The starting design is a nanobody (VHH) modelled against a Dabb family protein from a Legionellales bacterium.

Target sequence: MIRHTILFKTKPSATKQTLEQAFAHFIALKNKLPGIVNFVGGECDFHERSVNKAFTHVFFIDFENESALDTFFHDPVTHPAKDEIVNLAEGGYDGLIGFNLKT

Starting nanobody: QVQLQESGGGLVQPGGSLRLSCIASGRTLSLSYMGWFRQVPGKERTFVSGIDWVGGITYYVNSVKGRFTISRDRAKNTVYLQMNSLKPEDTAVYYCAAYDRELGEAYWGQGTQVTVSS

The two are predicted to dock like this:
């Protein structure tokens, strides 16, 4: 299992409604592709002792294996929802950081 | 409205080579990505290789790195997959896929069979 983590900083101009719509489309991809074990995300809930609060949202996608991860990121069915996410990120791709947690 | 047509599949011995082609036709000016996927009967379709249409950056699944090479001819709206050192586990139907960023639409070809056996 591979946990893919995405931290996301929204544009100041992004509305709650457009964010919720884009996130719903993104999470719905779990029903269109194989090998997704879990797909969750939401607003970051920072403790008052948190030092760096640069990101606004976090997603976790648990893939069965690397093939499922590769297919998710390259299958054209995912491109519209990914484009929506990037368009709502501050600075586009600069507002996103993604990485894997091996467990 | 994009139509994708694959060609170049066939029967080949282990260690052999094939070159797949996929021609895109119709409204192709805003294509941003093309790629190859493969499917074995009873299993899900999985990523093999892709190419960013404008920038030309290529991507491969680990099992084909060093054996397969994706390339494109933008003037002919064609993507190629050169498949060398073929193994029985490469046997599948190979599908071409494309994405149009302006329309937000994905397109798939009908597939071409690749069979690697002695």
């Amino acid at each position: 299992m591979i946990r893919h983590t995405i931290l996301f900083k929204t544009k100041p101009s992004a509305t709650k409604q457009t964010l919720e719509q884009a996130f719903a489309h993104f999470i719905a991809l779990k029903n269109k592709l194989p090998g997704i074990v879990n797909f969750v995300g939401g607003e970051c809930d920072f403790h008052e002792r948190s030092v760096n609060k640069a990101f606004t949202h976090v997603f976790f996608i648990d893939f069965e294996n690397e093939s499922a991860l590769d297919t998710f990121f390259h299958d054209p069915v995912t491109h519209p929802a990914k484009d929506e996410i990037v368009n709502l990120a501050e600075g586009g791709y600069d507002g996103l950081i993604g990485f894997n947690l091996k467990t | 409205q994009v139509q994708l047509q694959e060609s170049g599949g066939g029967l080949v011995q282990p260690g052999g080579s094939l070159r797949l082609s996929c021609i895109a036709s119709g409204r192709t000016l805003s294509l941003s990505y093309m790629g190859w996927f493969r499917q074995v009967p009873g299993k899900e379709r999985t990523f093999v290789s892709g190419i960013d249409w404008v920038g030309g950056i290529t991507y491969y699944v680990n099992s084909v790195k060093g054996r397969f090479t994706i390339s494109r001819d933008r003037a002919k709206n064609t993507v190629y997959l050169q498949m060398n050192s073929l193994k029985p586990e490469d046997t599948a139907v190979y599908y071409c896929a494309a994405y149009d960023r302006e329309l937000g639409e994905a397109y798939w070809g009908q597939g071409t069979q690749v069979t690697v056996s002695s």

Numbering is sequential along each chain, not by an antibody scheme. All structures and outcomes here are computed, with no binding measurement behind them.

The nanobody sits on a mostly helical patch. Its Tyr33 (CDR1), Tyr59 (CDR2) and framework Phe37 and Phe47 surround target His74, while Phe37, framework Trp108 and CDR3's Ala97 and Ala106 cover target Pro76. CDR3's Tyr99 lies against target His79 and Pro80. Each mutant is built on the incumbent, the best design so far, and compared with it.

Owing to A98V/R101W, the predicted complex weakens sharply. In CDR3, Ala98 only grazes target Pro76, and Arg101 grazes target Asp83. The mutant has no reliable pose, so crowding by valine and loss of a positive charge near the aspartate remain guesses.

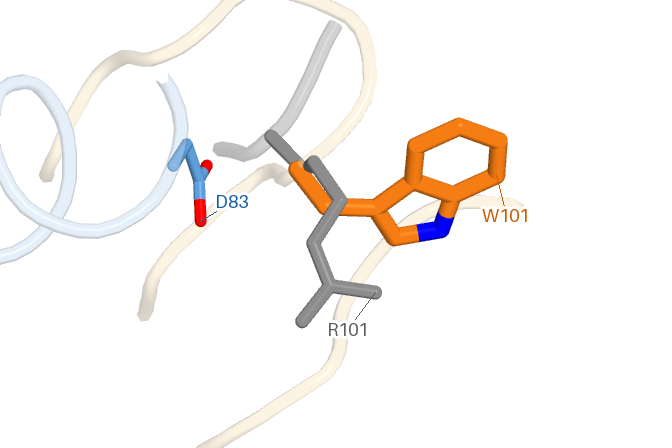
R101W beside target Asp83, with the old side chain gray, the new one orange and target residues blue. In every panel, a dashed line is a polar contact in that particular model; the text counts only contacts that most of the models share.

From what the model says, Y33H/Y59Q/A106F likely diminishes binding greatly. Both tyrosines at target His74 give way to smaller polar residues, while a ring replaces the methyl against target Pro76. No dependable pose emerges to separate these effects.

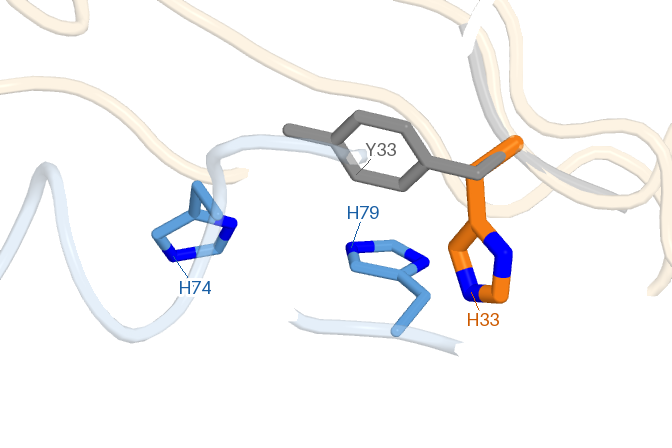
Y33H near target His74 and His79, with the mutant laid onto the earlier pose.

Mutant Y33R/Y99F is flagged far down in predicted affinity. Tyr33 hydrogen-bonds to target His74 and Tyr99 to target Asp83. Arginine replaces one ring with a flexible cation, and phenylalanine lacks the other's hydroxyl. The model cannot place this mutant with confidence.

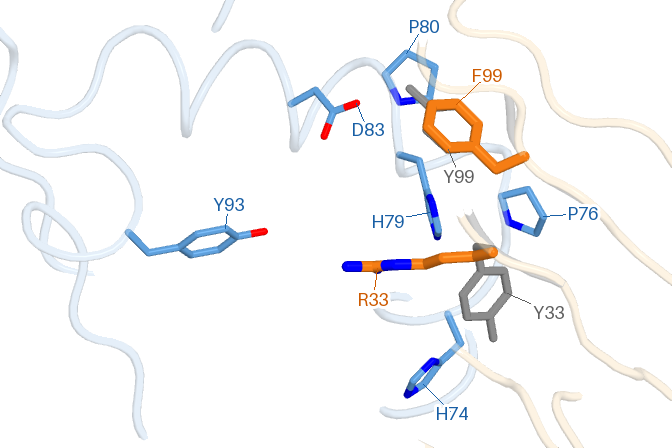
Y99F and Y33R laid onto the earlier pose, near target His74, Pro76, His79, Pro80 and Asp83.

If G55S/L103A/G104K is made, the binder is expected to bind better. None of the new residues, in CDR2 and CDR3, holds a steady contact, though Tyr33 now also packs against target His74. Replacing two glycines may steady the loops, but the contacts do not establish that. This becomes the incumbent.

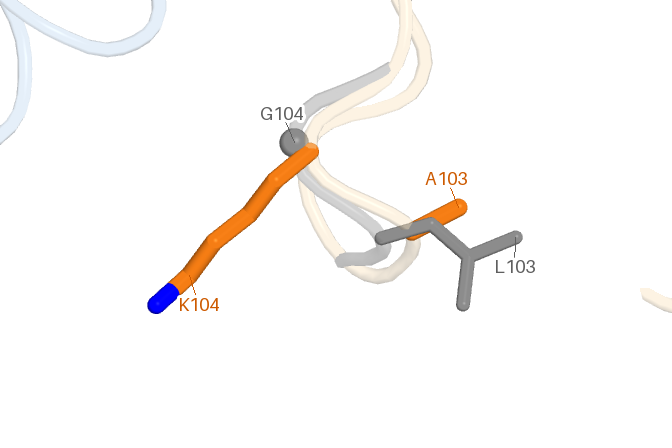
G104K and L103A, with no target residue close enough to draw.

With Y33I/A106N, the modelled complex becomes much weaker and has no trustworthy pose. Isoleucine cannot make Tyr33's hydrogen bond to target His74, and asparagine brings a polar amide to where Ala106 meets the nonpolar ring of target Pro76.

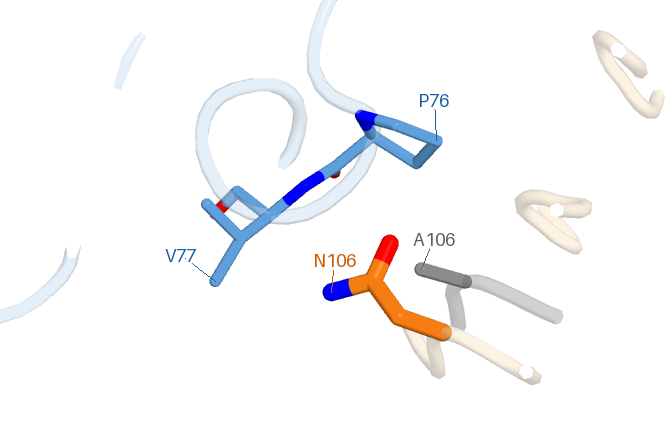
A106N beside target Pro76 and Val77.

The model suggests that Y33R/A106E greatly reduces binding. Charges replace neutral side chains at the target's His74/His79 pair and at its Pro76. Burying either charge could be costly, but the pose is too uncertain to tell.

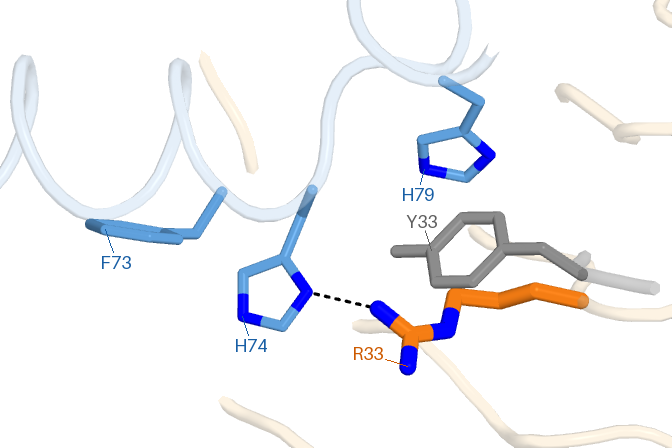
Y33R among target Phe73, His74 and His79.

For V54I/E102K/A103L, the predicted affinity flag points down. These CDR2 and CDR3 positions have no steady target contact before or after, and Tyr33 even gains a hydrogen bond to the backbone of target His74. The contacts do not explain the decline.

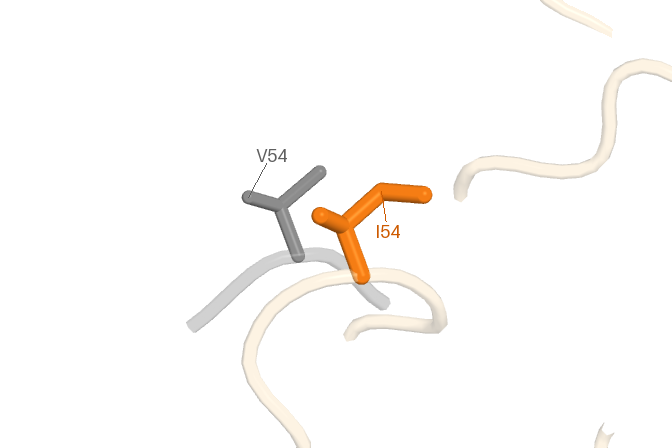
V54I, with no target residue near enough to show.

If A98K/A106S is made, the binder should bind worse, by the model's estimate. Lys98 brushes target Pro76 as alanine did, and Ser106 still rests on it, but Trp108 loses its contact with target Asp75. The larger, more polar pair may disturb the neighboring framework packing.

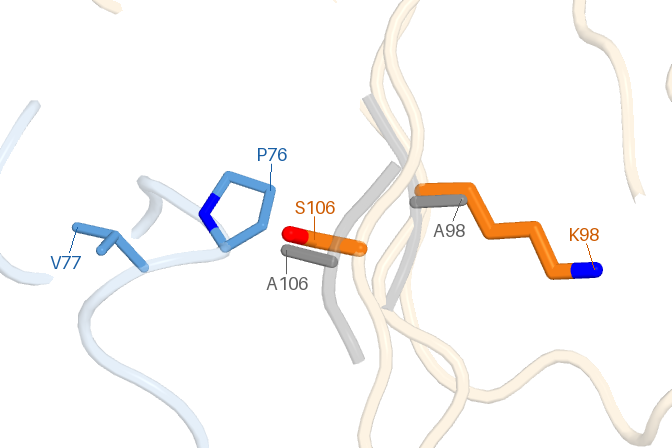
A106S and A98K near target Pro76 and Val77.

Owing to Y59F/A97Y, the computed complex weakens severely, leaving no reliable pose. Position 59 keeps the ring used against target His74, whereas tyrosine adds considerable bulk where Ala97 meets target Pro76. Crowding there is plausible, though neither mutation is isolated.

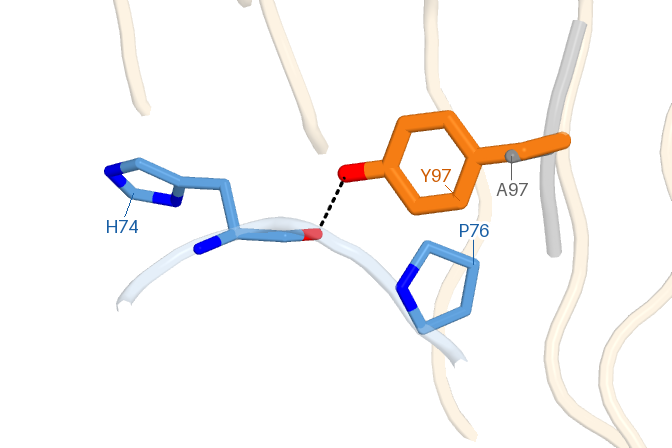
A97Y next to target His74 and Pro76.

According to the model, E102L/A106G likely enhances binding. Leu102, like the glutamate before it, has no steady contact, and Gly106 only skims target Pro76 where alanine packed. Shedding a negative charge near an aspartate-rich patch, or giving CDR3 more room, might help. The pair is carried forward as the incumbent.

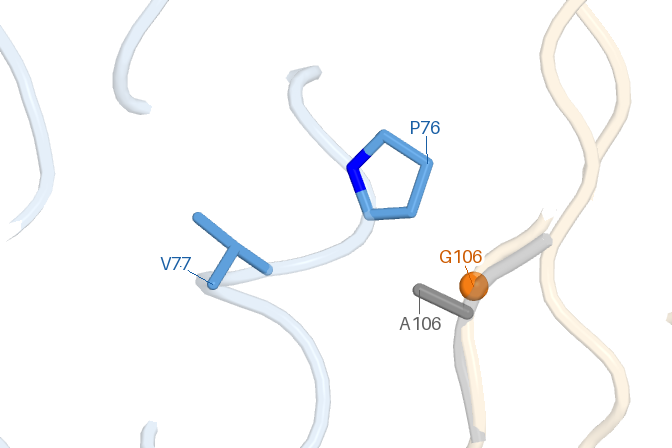
A106G beside target Pro76 and Val77.

Mutant Y59Q/Y99H registers a steep fall in predicted affinity and cannot be confidently placed. Tyr59 covers target His74, and Tyr99 spans target His79 and Pro80. Glutamine and histidine offer less nonpolar surface, which may leave both patches poorly covered.

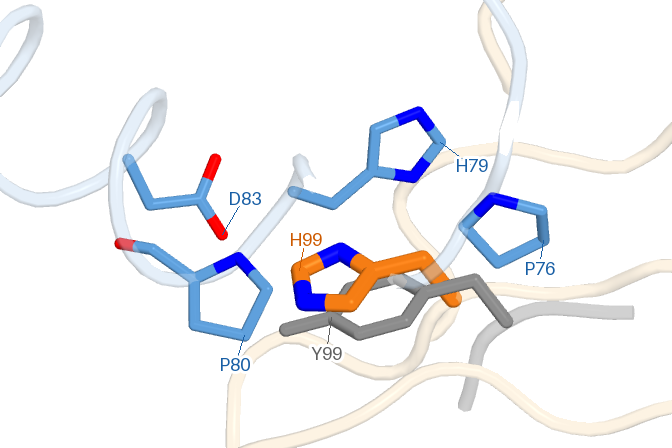
Y99H near target Pro76, His79, Pro80 and Asp83.

If Y33S/R101K is made, the binder is predicted to bind about equally well. Ser33 gives up target His74 and only grazes target His79, while Lys101 keeps a positive charge and a light touch at target Asp83. Framework Val61 gains contact with target Asp70, perhaps compensating. Tyr33 is evidently dispensable in this combination, but the incumbent stays.

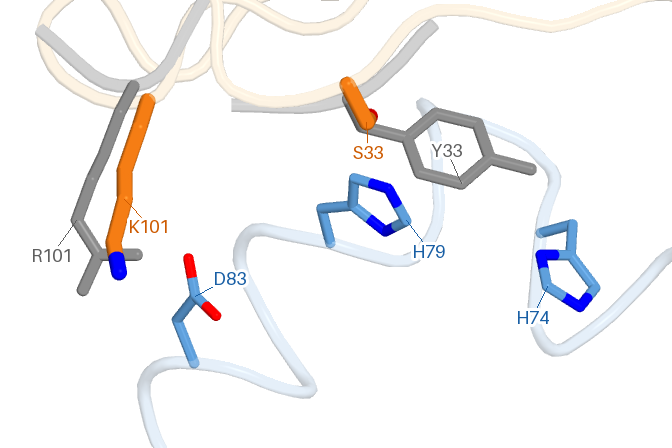
Y33S and R101K with target His74, His79 and Asp83.

With Y59N/K104F, the predicted complex weakens markedly. Asn59 still meets target His74, and Phe104 packs against target Pro80, which lysine only brushed. An amide may be a poor substitute for the ring at 59, but the contacts alone do not account for so large a loss.

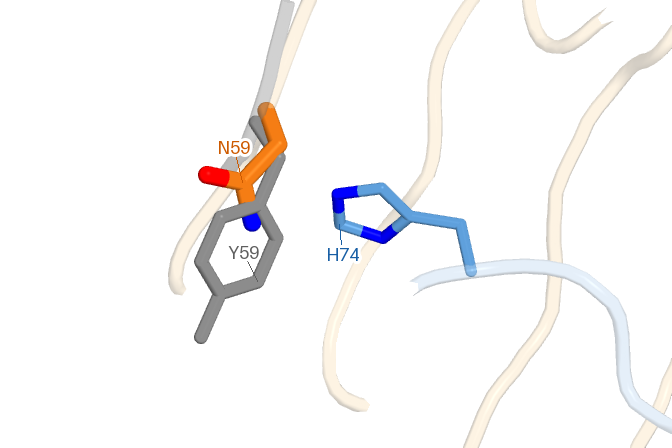
Y59N beside target His74.

From what the model says, Y59G/A97P likely cuts binding heavily. Gly59 leaves target His74, and Phe47 loses both its packing and its backbone hydrogen bond with target Thr71. Pro97 stays on target Pro76, and Tyr33 gains a hydrogen bond to the backbone of target His74. The changes suggest the framework shifts away from the helix.

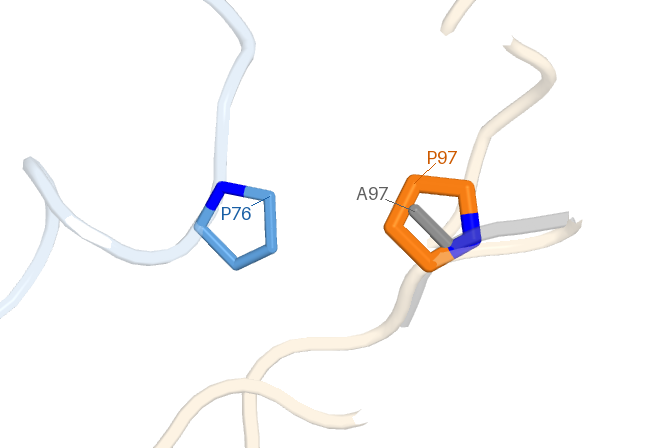
A97P against target Pro76.

Mutant Y33I/Y59F is flagged down in predicted affinity. Ile33 keeps target His79 but loses both packing and hydrogen bonding with target His74. Phe59 still lies against that histidine, and Val61 picks up target Asp70. A branched chain may cover the two histidines less well than a ring, though Tyr59's lost hydroxyl could also matter.

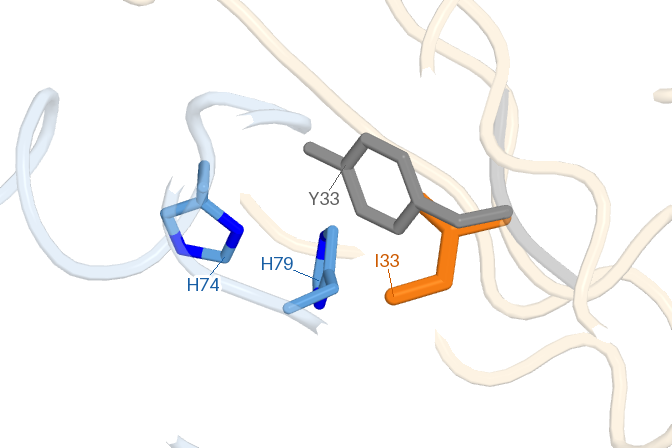
Y33I near target His74 and His79.

If Y33Q/Y99D/R101Y is made, the binder is expected to bind far worse. Two rings flanking target His79 disappear, and the region facing target Asp83 gains a negative charge while losing a positive one. Repulsion is a reasonable inference, with no firm pose to confirm it.

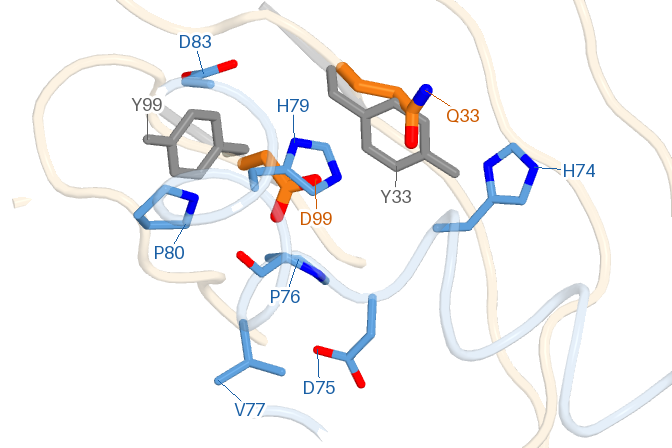
Y99D and Y33Q laid onto the earlier pose, near target His74, Pro76, His79, Pro80 and Asp83.

Owing to L29S/Y33F, the modelled complex strengthens. Position 29 in CDR1 has no steady contact either way. Phe33 packs against target His74 and His79 without tyrosine's hydrogen bond, and Val61 gains target Asp70. The ring seems to matter more than the hydroxyl, although Ser29 may share the credit. This mutant becomes the incumbent.

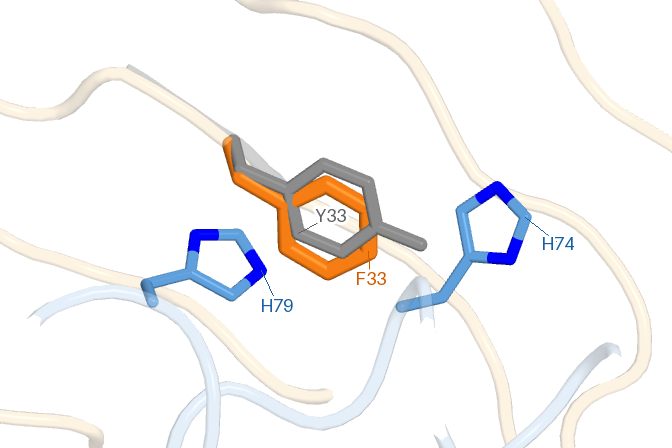
Y33F with target His74 and His79.

The model indicates that F33Y/Y99P likely diminishes binding drastically, and it finds no dependable pose. Tyrosine at 33 served earlier incumbents, so suspicion falls on Pro99. It removes the ring spanning target Pro76, His79 and Pro80 and constrains the CDR3 backbone.

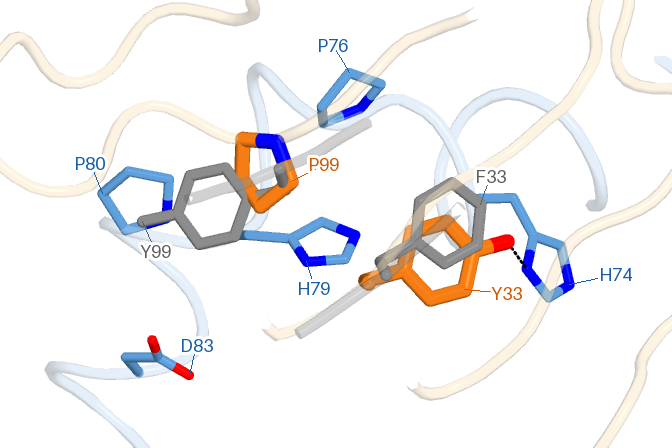
Y99P and F33Y near target His74, Pro76, His79, Pro80 and Asp83.

The best design overall carries L29S/Y33F/G55S/E102L/L103A/G104K/A106G. It is predicted to bind far better than the start, with a confidently modelled interface.

Final nanobody: QVQLQESGGGLVQPGGSLRLSCIASGRTSSLSFMGWFRQVPGKERTFVSGIDWVSGITYYVNSVKGRFTISRDRAKNTVYLQMNSLKPEDTAVYYCAAYDRLAKEGYWGQGTQVTVSS

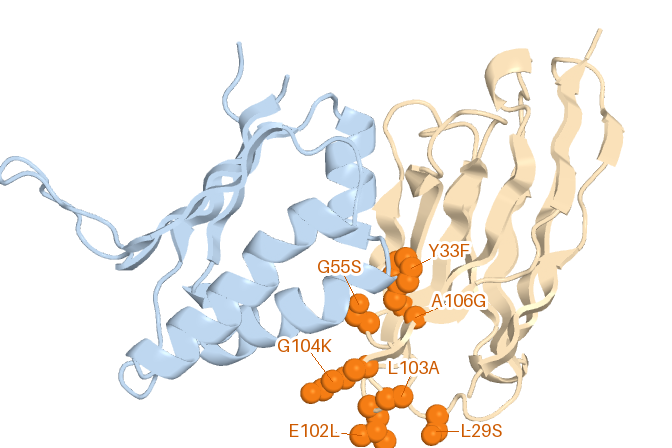
The final complex, with the target pale blue, the binder pale orange and side chains differing from the start as orange spheres.

The predictions favor aromatic cover for the target's histidines and prolines. The binder's Phe33, Phe37, Phe47 and Tyr59 surround target His74, while Phe37, Ala97, Tyr99 and Trp108 enclose target Pro76. Tyr99 also reaches target His79 and Pro80. Every mutant replacing Tyr59 or Tyr99 falls behind, though always with other mutations present. Position 33 is more tolerant: phenylalanine appears in the best design, and serine holds level in one pairing.

At the edges, the model favors a positive residue at 101, where arginine ends in a salt bridge with target Asp83. The binder's Asn62 hydrogen-bonds to target Glu66, Val61 rests on target Asp70, Phe47 holds target Thr71, and Glu44 lies against target Pro34. The predictions favor small residues at 97, 98 and 106 beside target Pro76. They argue against bulk or charge there, against stripping the rings from 59 and 99, and against negative charge facing target Asp83.